User: The target is a DUF2480 family protein from Bacteroidota.

Target sequence: MEDIVNRVAESGIITIDLEKFYPSQEIAVLDLKDLLFMEMLLKEKEFREKLETIDWSTYNGKIVAVYCSTDAIIPMWAFMLLSSKLSGFAADIYFGNKSIAIEKAIEKNMLSINVHDYKDKRVVVKGCGDVEIPPAAFLMISNKLIPVVKSLMYGEPCSTVPVYKQKK

Starting binder: GLSEKERAKKRINEFFGGIYPEDYRRVKGNIKRREAKLAKLEPDDPEAIKLRKELALLYEFERLLEIILN

The two are predicted to dock like this:
Amino acid sequence: MEDIVNRVAESGIITIDLEKFYPSQEIAVLDLKDLLFMEMLLKEKEFREKLETIDWSTYNGKIVAVYCSTDAIIPMWAFMLLSSKLSGFAADIYFGNKSIAIEKAIEKNMLSINVHDYKDKRVVVKGCGDVEIPPAAFLMISNKLIPVVKSLMYGEPCSTVPVYKQKK
Amino acid sequence: GLSEKERAKKRINEFFGGIYPEDYRRVKGNIKRREAKLAKLEPDDPEAIKLRKELALLYEFERLLEIILN
Repeated sequence: MEDIVNRVAESGIITIDLEKFYPSQEIAVLDLKDLLFMEMLLKEKEFREKLETIDWSTYNGKIVAVYCSTDAIIPMWAFMLLSSKLSGFAADIYFGNKSIAIEKAIEKNMLSINVHDYKDKRVVVKGCGDVEIPPAAFLMISNKLIPVVKSLMYGEPCSTVPVYKQKK
Repeated sequence: GLSEKERAKKRINEFFGGIYPEDYRRVKGNIKRREAKLAKLEPDDPEAIKLRKELALLYEFERLLEIILN
């Protein structure tokens, strides 16, 4: 017997928009180049003195990308010291340029995905829109969902590219 | 006075805050990369001039580390 009500309410298609995992925080870049002797070597006393002149509160609530744009020799303790200065202010701290920090922030936000919500669902993943979503996010969402979904597609509900279909 | 090793350690510690096993490898790696870049440039290129100045300082540190380790 055909279920007319189920045809109206039909689906099982869930769209997940990866843009919702884009960080809402402002991204600040801290380039170590400006803290170095000749943009290549760290002088400990001068480095510590420069750190004390920085208004760290300007990083409050921001995601901070810590990066060095020059090929410099930076002792590992310097990164620990930087982290200690940012710790009370920054929302998150990542090593890398702005693009890397955004990618890592998206991945962190995607940890909130409850894969059980997608069990036996037909899922469409979209990420085209106002912001660039990195390939890593598409890899991550696919790796998380394939074990539990009925099918996985890329695109819009009406215009999809098949990626995976559960066997059976 | 300070011995040659003690003077070399003082000079190096100004920059790194200590001498760790990886520091020698970092200096040598940095030298190698700069030498490779320099080899691709014309001698009067502004970047070549900059690299030679940077290399002069790195060679000083390589020699200081050799004094400390021997």

Reply: All structures and effects described here are predictions from a model, untested by experiment.

User: With the starting binder as the template, what does I19V do?

Reply: I19V is predicted to be harmless, and the template stays. Neither isoleucine nor the smaller valine keeps a steady hold on the target from this binder loop.

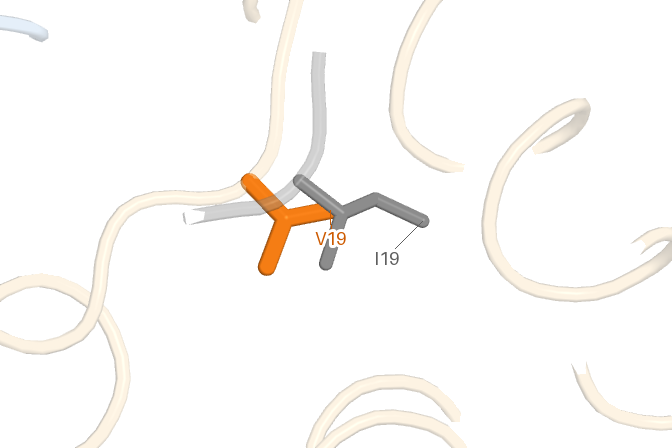
I19V, with the old side chain gray and the new one orange; target residues, blue in other close-ups, are too distant to appear. Dashes in these pictures mark polar contacts in a single prediction; only those that persist from model to model count as bonds in the text.

User: What about F15A+R33Q+L57F?

Reply: F15A+R33Q+L57F ranks far lower, with no reliable binding mode. It shrinks the binder's Phe15 and enlarges its Leu57, both of which met target Phe37 and Leu41, and removes the charge that paired its Arg33 with target Asp71. Any of these could be responsible.

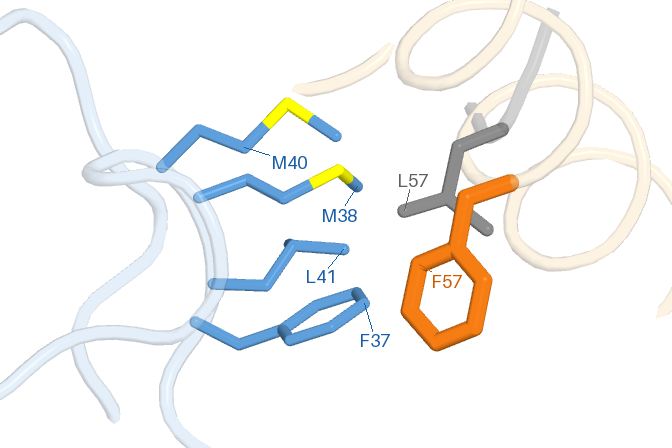
L57F beside target Phe37, Met38, Met40 and Leu41.

User: How does L58F fare?

Reply: L58F is predicted to be very harmful. Leu58, in the binder's third helix, rests against target Met40, but the variant cannot be placed confidently. A rigid ring may be too bulky here.

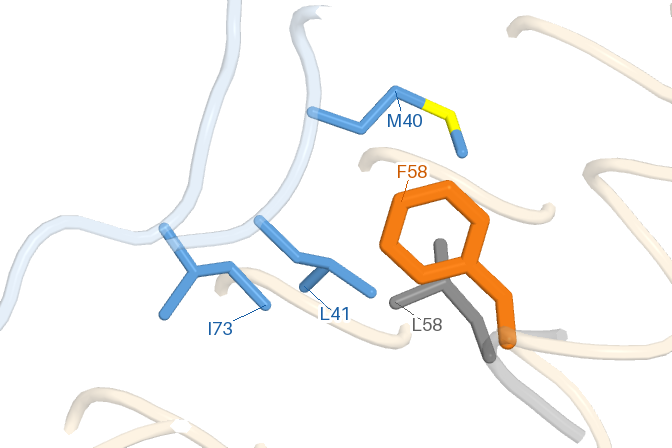
L58F with target Met40, Leu41 and Ile73.

User: And L58M?

Reply: L58M ranks about level, so the template is unchanged. The methionine still meets target Met40 and also reaches Ile73, suggesting that a flexible hydrophobic chain fits where a ring does not.

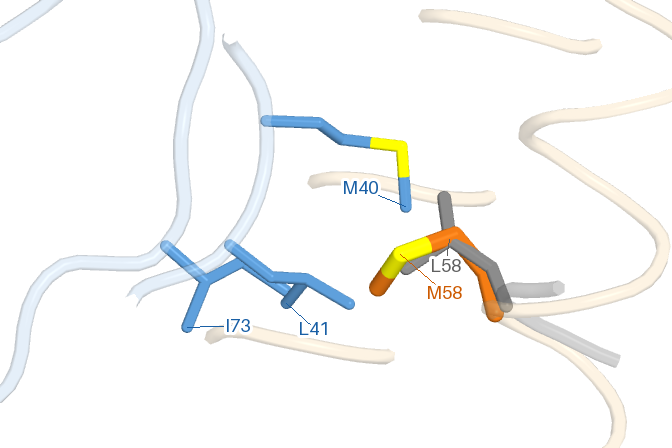
L58M with target Met40, Leu41 and Ile73.

User: What happens with I19V+D23T+R26Q?

Reply: Computed binding goes up sharply with I19V+D23T+R26Q, which becomes the template. In the binder's second helix, Gln26 keeps arginine's contact with target Ile73 and adds a hydrogen bond to the Ile74 backbone. Binder Thr23 grazes target Ile73, and binder Val19 now meets target Trp77. The binder's unchanged Glu22 also settles against target Met76 and bonds to its backbone. Neutral polar side chains may suit this loop's mix of hydrophobic groups and available backbone, though no single replacement can be credited.

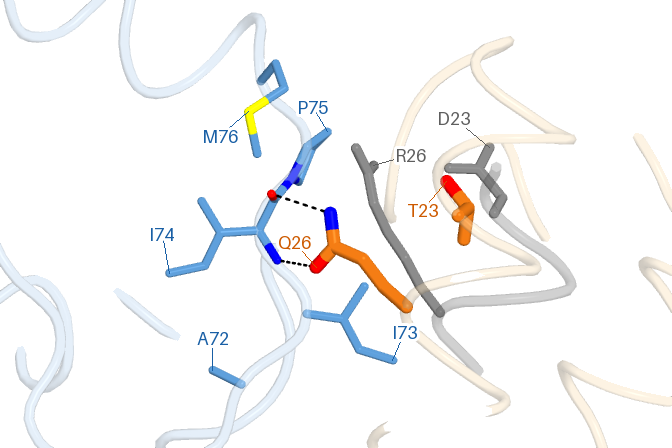
R26Q and D23T along target Ala72 to Met76.

User: What does Q26L do to this template?

Reply: Q26L is expected to reduce affinity greatly. Leucine's side chain cannot hydrogen-bond to target Ile74, and it loses Ile73 too. The binder shifts, breaking backbone bonds from its Phe15 and Phe16 to target Glu44 and Trp77. The glutamine amide probably helps anchor the whole arrangement.

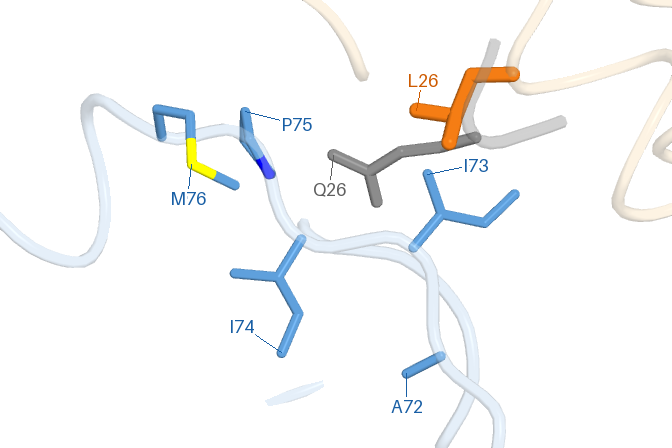
Q26L near target Ile73, Ile74 and Pro75.

User: And V19P+Q26M+R34K?

Reply: The predicted effect of V19P+Q26M+R34K is strongly negative. Binder Met26 lies along target Ile73, Ile74 and Pro75 without the hydrogen bond, while the binder's Pro19 and Glu22 lose target Trp77 and Met76, respectively. Binder Lys34 preserves arginine's bonds to target Asp71. Hydrophobic contact may be a poor substitute for the lost backbone bonds, but the three effects cannot be separated.

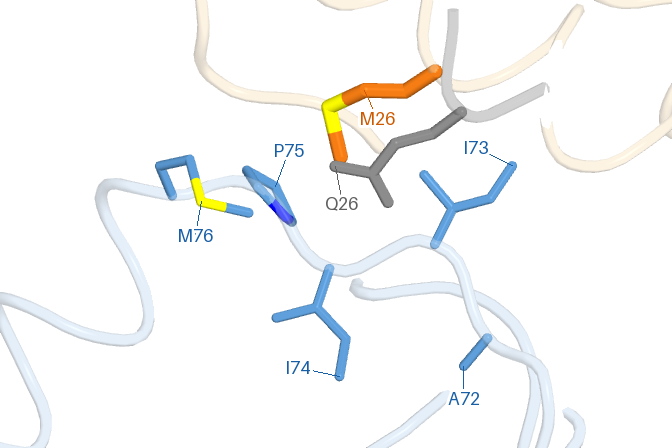
Q26M near target Ile73, Ile74 and Pro75.

User: How about E14R+E22M+T23G?

Reply: E14R+E22M+T23G ranks much lower and yields no dependable complex. Binder Glu14 formed a salt bridge with target Lys43, which arginine could repel. Methionine lacks the carboxylate that binder Glu22 offered the target's Met76 backbone, and glycine may loosen the binder's second helix. Each is a plausible cause.

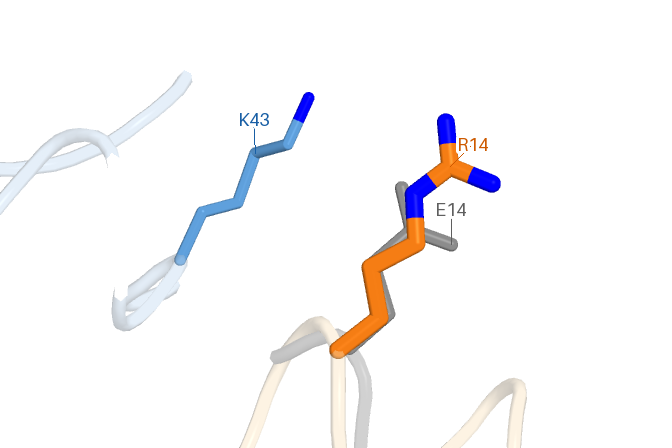
E14R beside target Lys43.

User: What comes of F61L?

Reply: F61L is predicted to be helpful and joins the template. This third-helix position touches target Leu41 before and after. The binder's Thr23, Asn30 and Leu57 gain contact with target Ile73, Asp71 and Leu41, respectively, while its Val19 leaves target Trp77 and its Leu57 leaves target Met38. The smaller side chain perhaps lets the helices seat more comfortably.

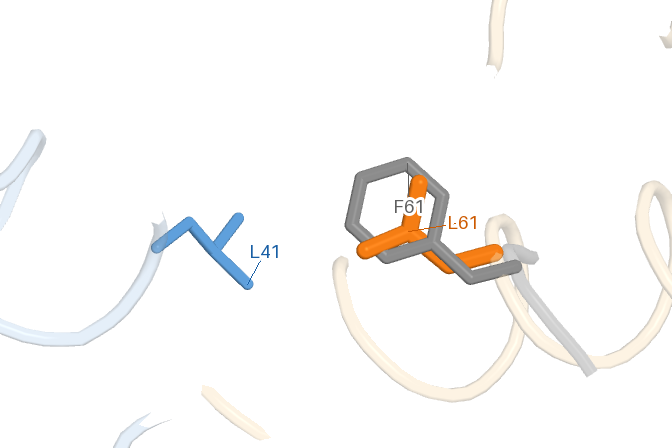
F61L beside target Leu41.

User: What is the effect of I49K?

Reply: I49K leaves computed binding about the same and is not carried forward. Neither side chain engages the target steadily, which probably explains why a charge is tolerated.

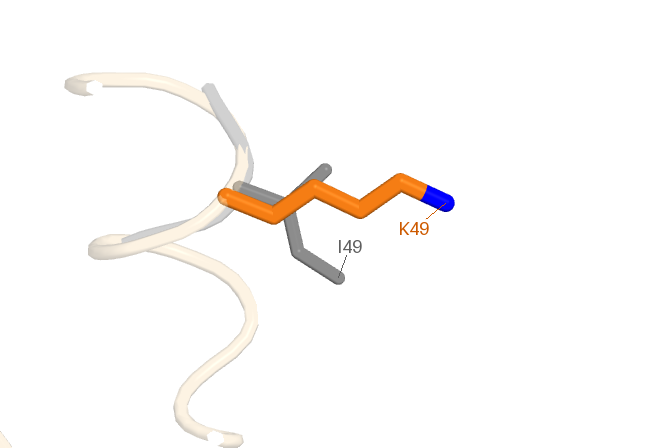
I49K, with no target residue near enough to draw.

User: And F15Y?

Reply: F15Y is predicted to be harmless, and the template keeps phenylalanine. In the binder's first helix, tyrosine maintains the contacts with target Leu41 and Lys43 and the backbone bond to Glu44. Its hydroxyl seems to add nothing.

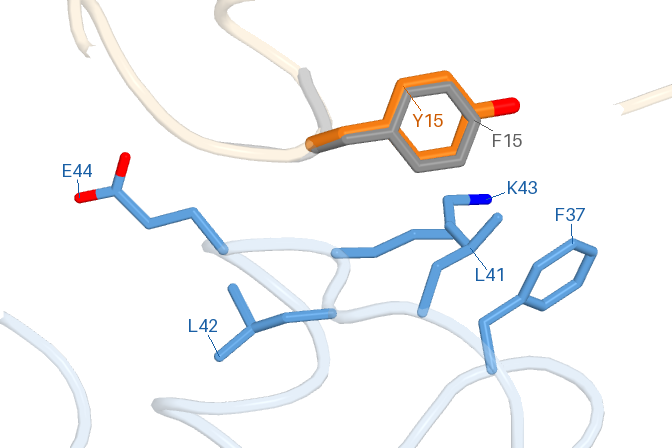
F15Y among target Phe37, Leu41, Lys43 and Glu44.

User: How does the trial of Q26I+L58M+L61K go?

Reply: Computed binding goes down steeply for Q26I+L58M+L61K, and its placement is uncertain. Isoleucine cannot reproduce glutamine's bond to target Ile74, and lysine puts a charge where leucine met the target's hydrophobic Leu41. Since L58M was harmless on an earlier template, the other replacements are likelier causes.

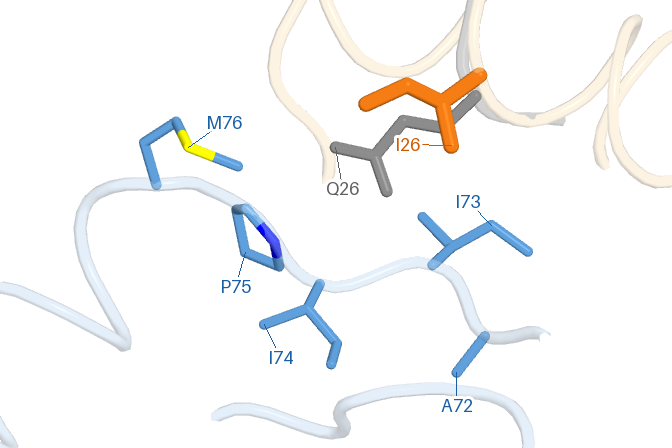
Q26I overlaid on the earlier design's pose, by target Ala72 to Met76.

User: What about F15Y+E22Y+V27Y?

Reply: F15Y+E22Y+V27Y ranks far lower, without a trustworthy bound structure. F15Y alone was neutral, so suspicion falls on the second helix, where binder Glu22 held target Met76 and binder Val27 met target Ile73. Large rings could crowd that loop.

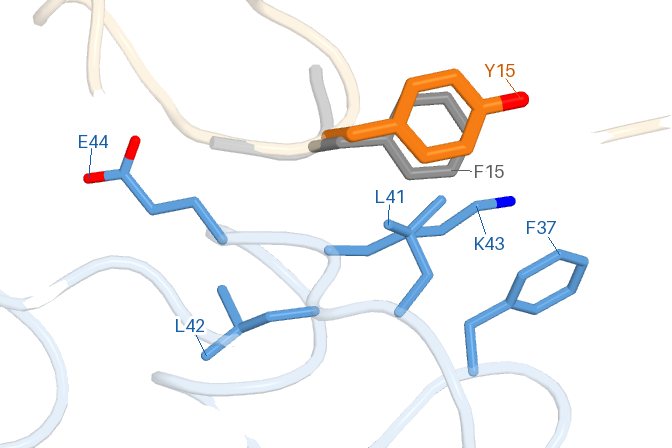
F15Y with target Phe37 and Leu41 to Glu44.

User: What does R34E do?

Reply: R34E is expected to reduce affinity severely. Binder Arg34 grips target Asp71 through a salt bridge and a bond to its backbone, whereas glutamate loses both and only brushes target Met40. Repulsion between like charges probably adds to the cost.

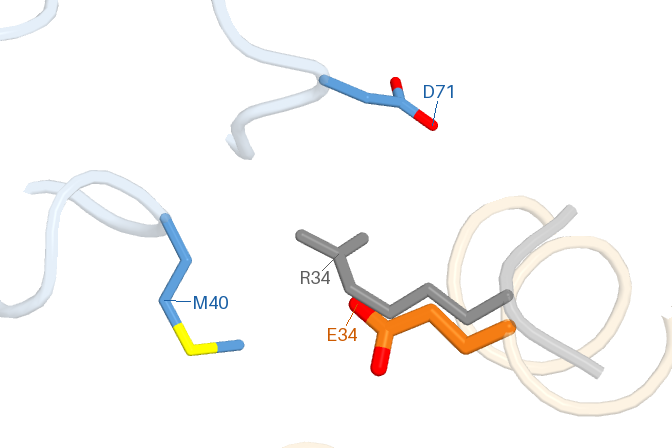
R34E with target Met40 and Asp71.

User: And T23P+E54Q+E62L?

Reply: The predicted effect of T23P+E54Q+E62L is negative. Binder Gln54 stays against target Met40 and gains a bond to the Met38 backbone, while binder position 62 remains out of contact. However, binder Pro23 loses target Ile73, and the backbone bonds from binder Phe15 and Phe16 disappear. Proline may distort the second helix, though this trial does not isolate it.

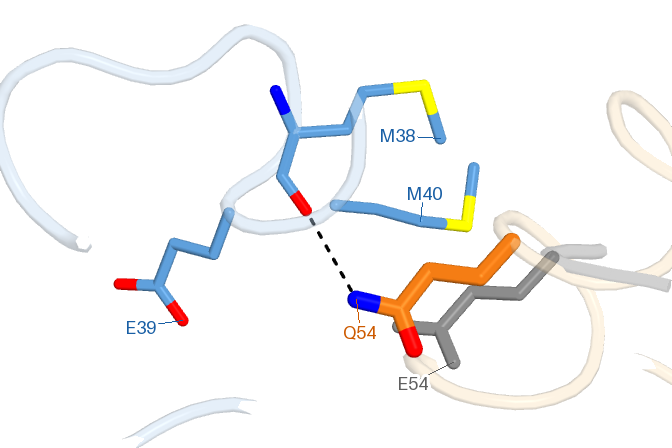
E54Q beside target Met38, Glu39 and Met40.

User: How does Q26R+I49K+E62L fare?

Reply: Q26R+I49K+E62L is predicted to be very harmful. Binder Arg26 keeps the bond to target Ile74 but loses Ile73, and the binder's Phe15 and Glu22 lose their bonds to target Glu44 and Met76. The other replacements make no lasting contact, and I49K alone was neutral. Arginine's fit is therefore suspect, although E62L could contribute.

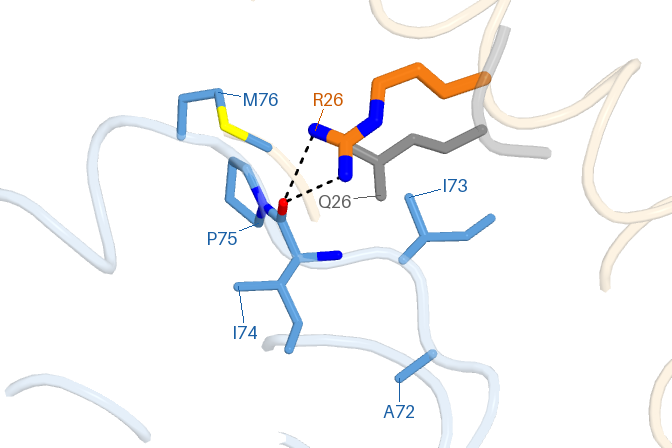
Q26R along target Ala72 to Met76.

User: Which design ranks highest overall?

Reply: The template carrying I19V+D23T+R26Q+F61L ranks far higher than the start, with a confidently predicted interface.

Final binder: GLSEKERAKKRINEFFGGVYPETYRQVKGNIKRREAKLAKLEPDDPEAIKLRKELALLYELERLLEIILN

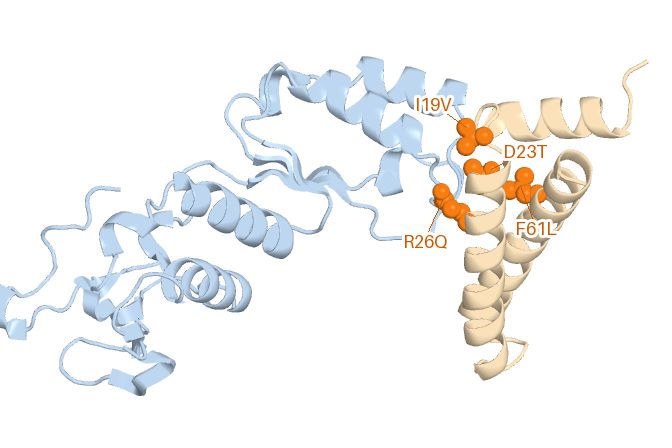
The final complex, with the target pale blue, the binder pale orange and side chains changed from the start as orange spheres.

User: What does this target want from a binder?

Reply: The predictions favor hydrophobic cover for target Met40, Leu41 and Ile73, surrounded by well-placed polar bonds.

In the binder's first helix, that means aromatic residues at 15 and 16 against target Leu41, with phenylalanine or tyrosine serving at 15. Their backbones should remain positioned to bond with target Glu44 and Trp77.

In its second helix, the predictions favor Gln26, the only residue tried there that both touches target Ile73 and bonds to Ile74. The binder's compact Thr23, Val27 and Asn30 surround that same Ile73, its Glu22 holds the target's Met76 backbone, and its positive Arg33 and Arg34 pair with target Asp71.

In its third helix, leucines at 57, 58 and 61 suit target Met40 and Leu41, with methionine tolerated at 58.

The clearest things to avoid are leucine at 26, a negative charge at 34 and phenylalanine at 58 or, less severely, 61. Charge reversal at 14, proline or glycine at 23, tyrosines at 22 and 27, and lysine at 61 also look unfavorable, but only on evidence from combined replacements.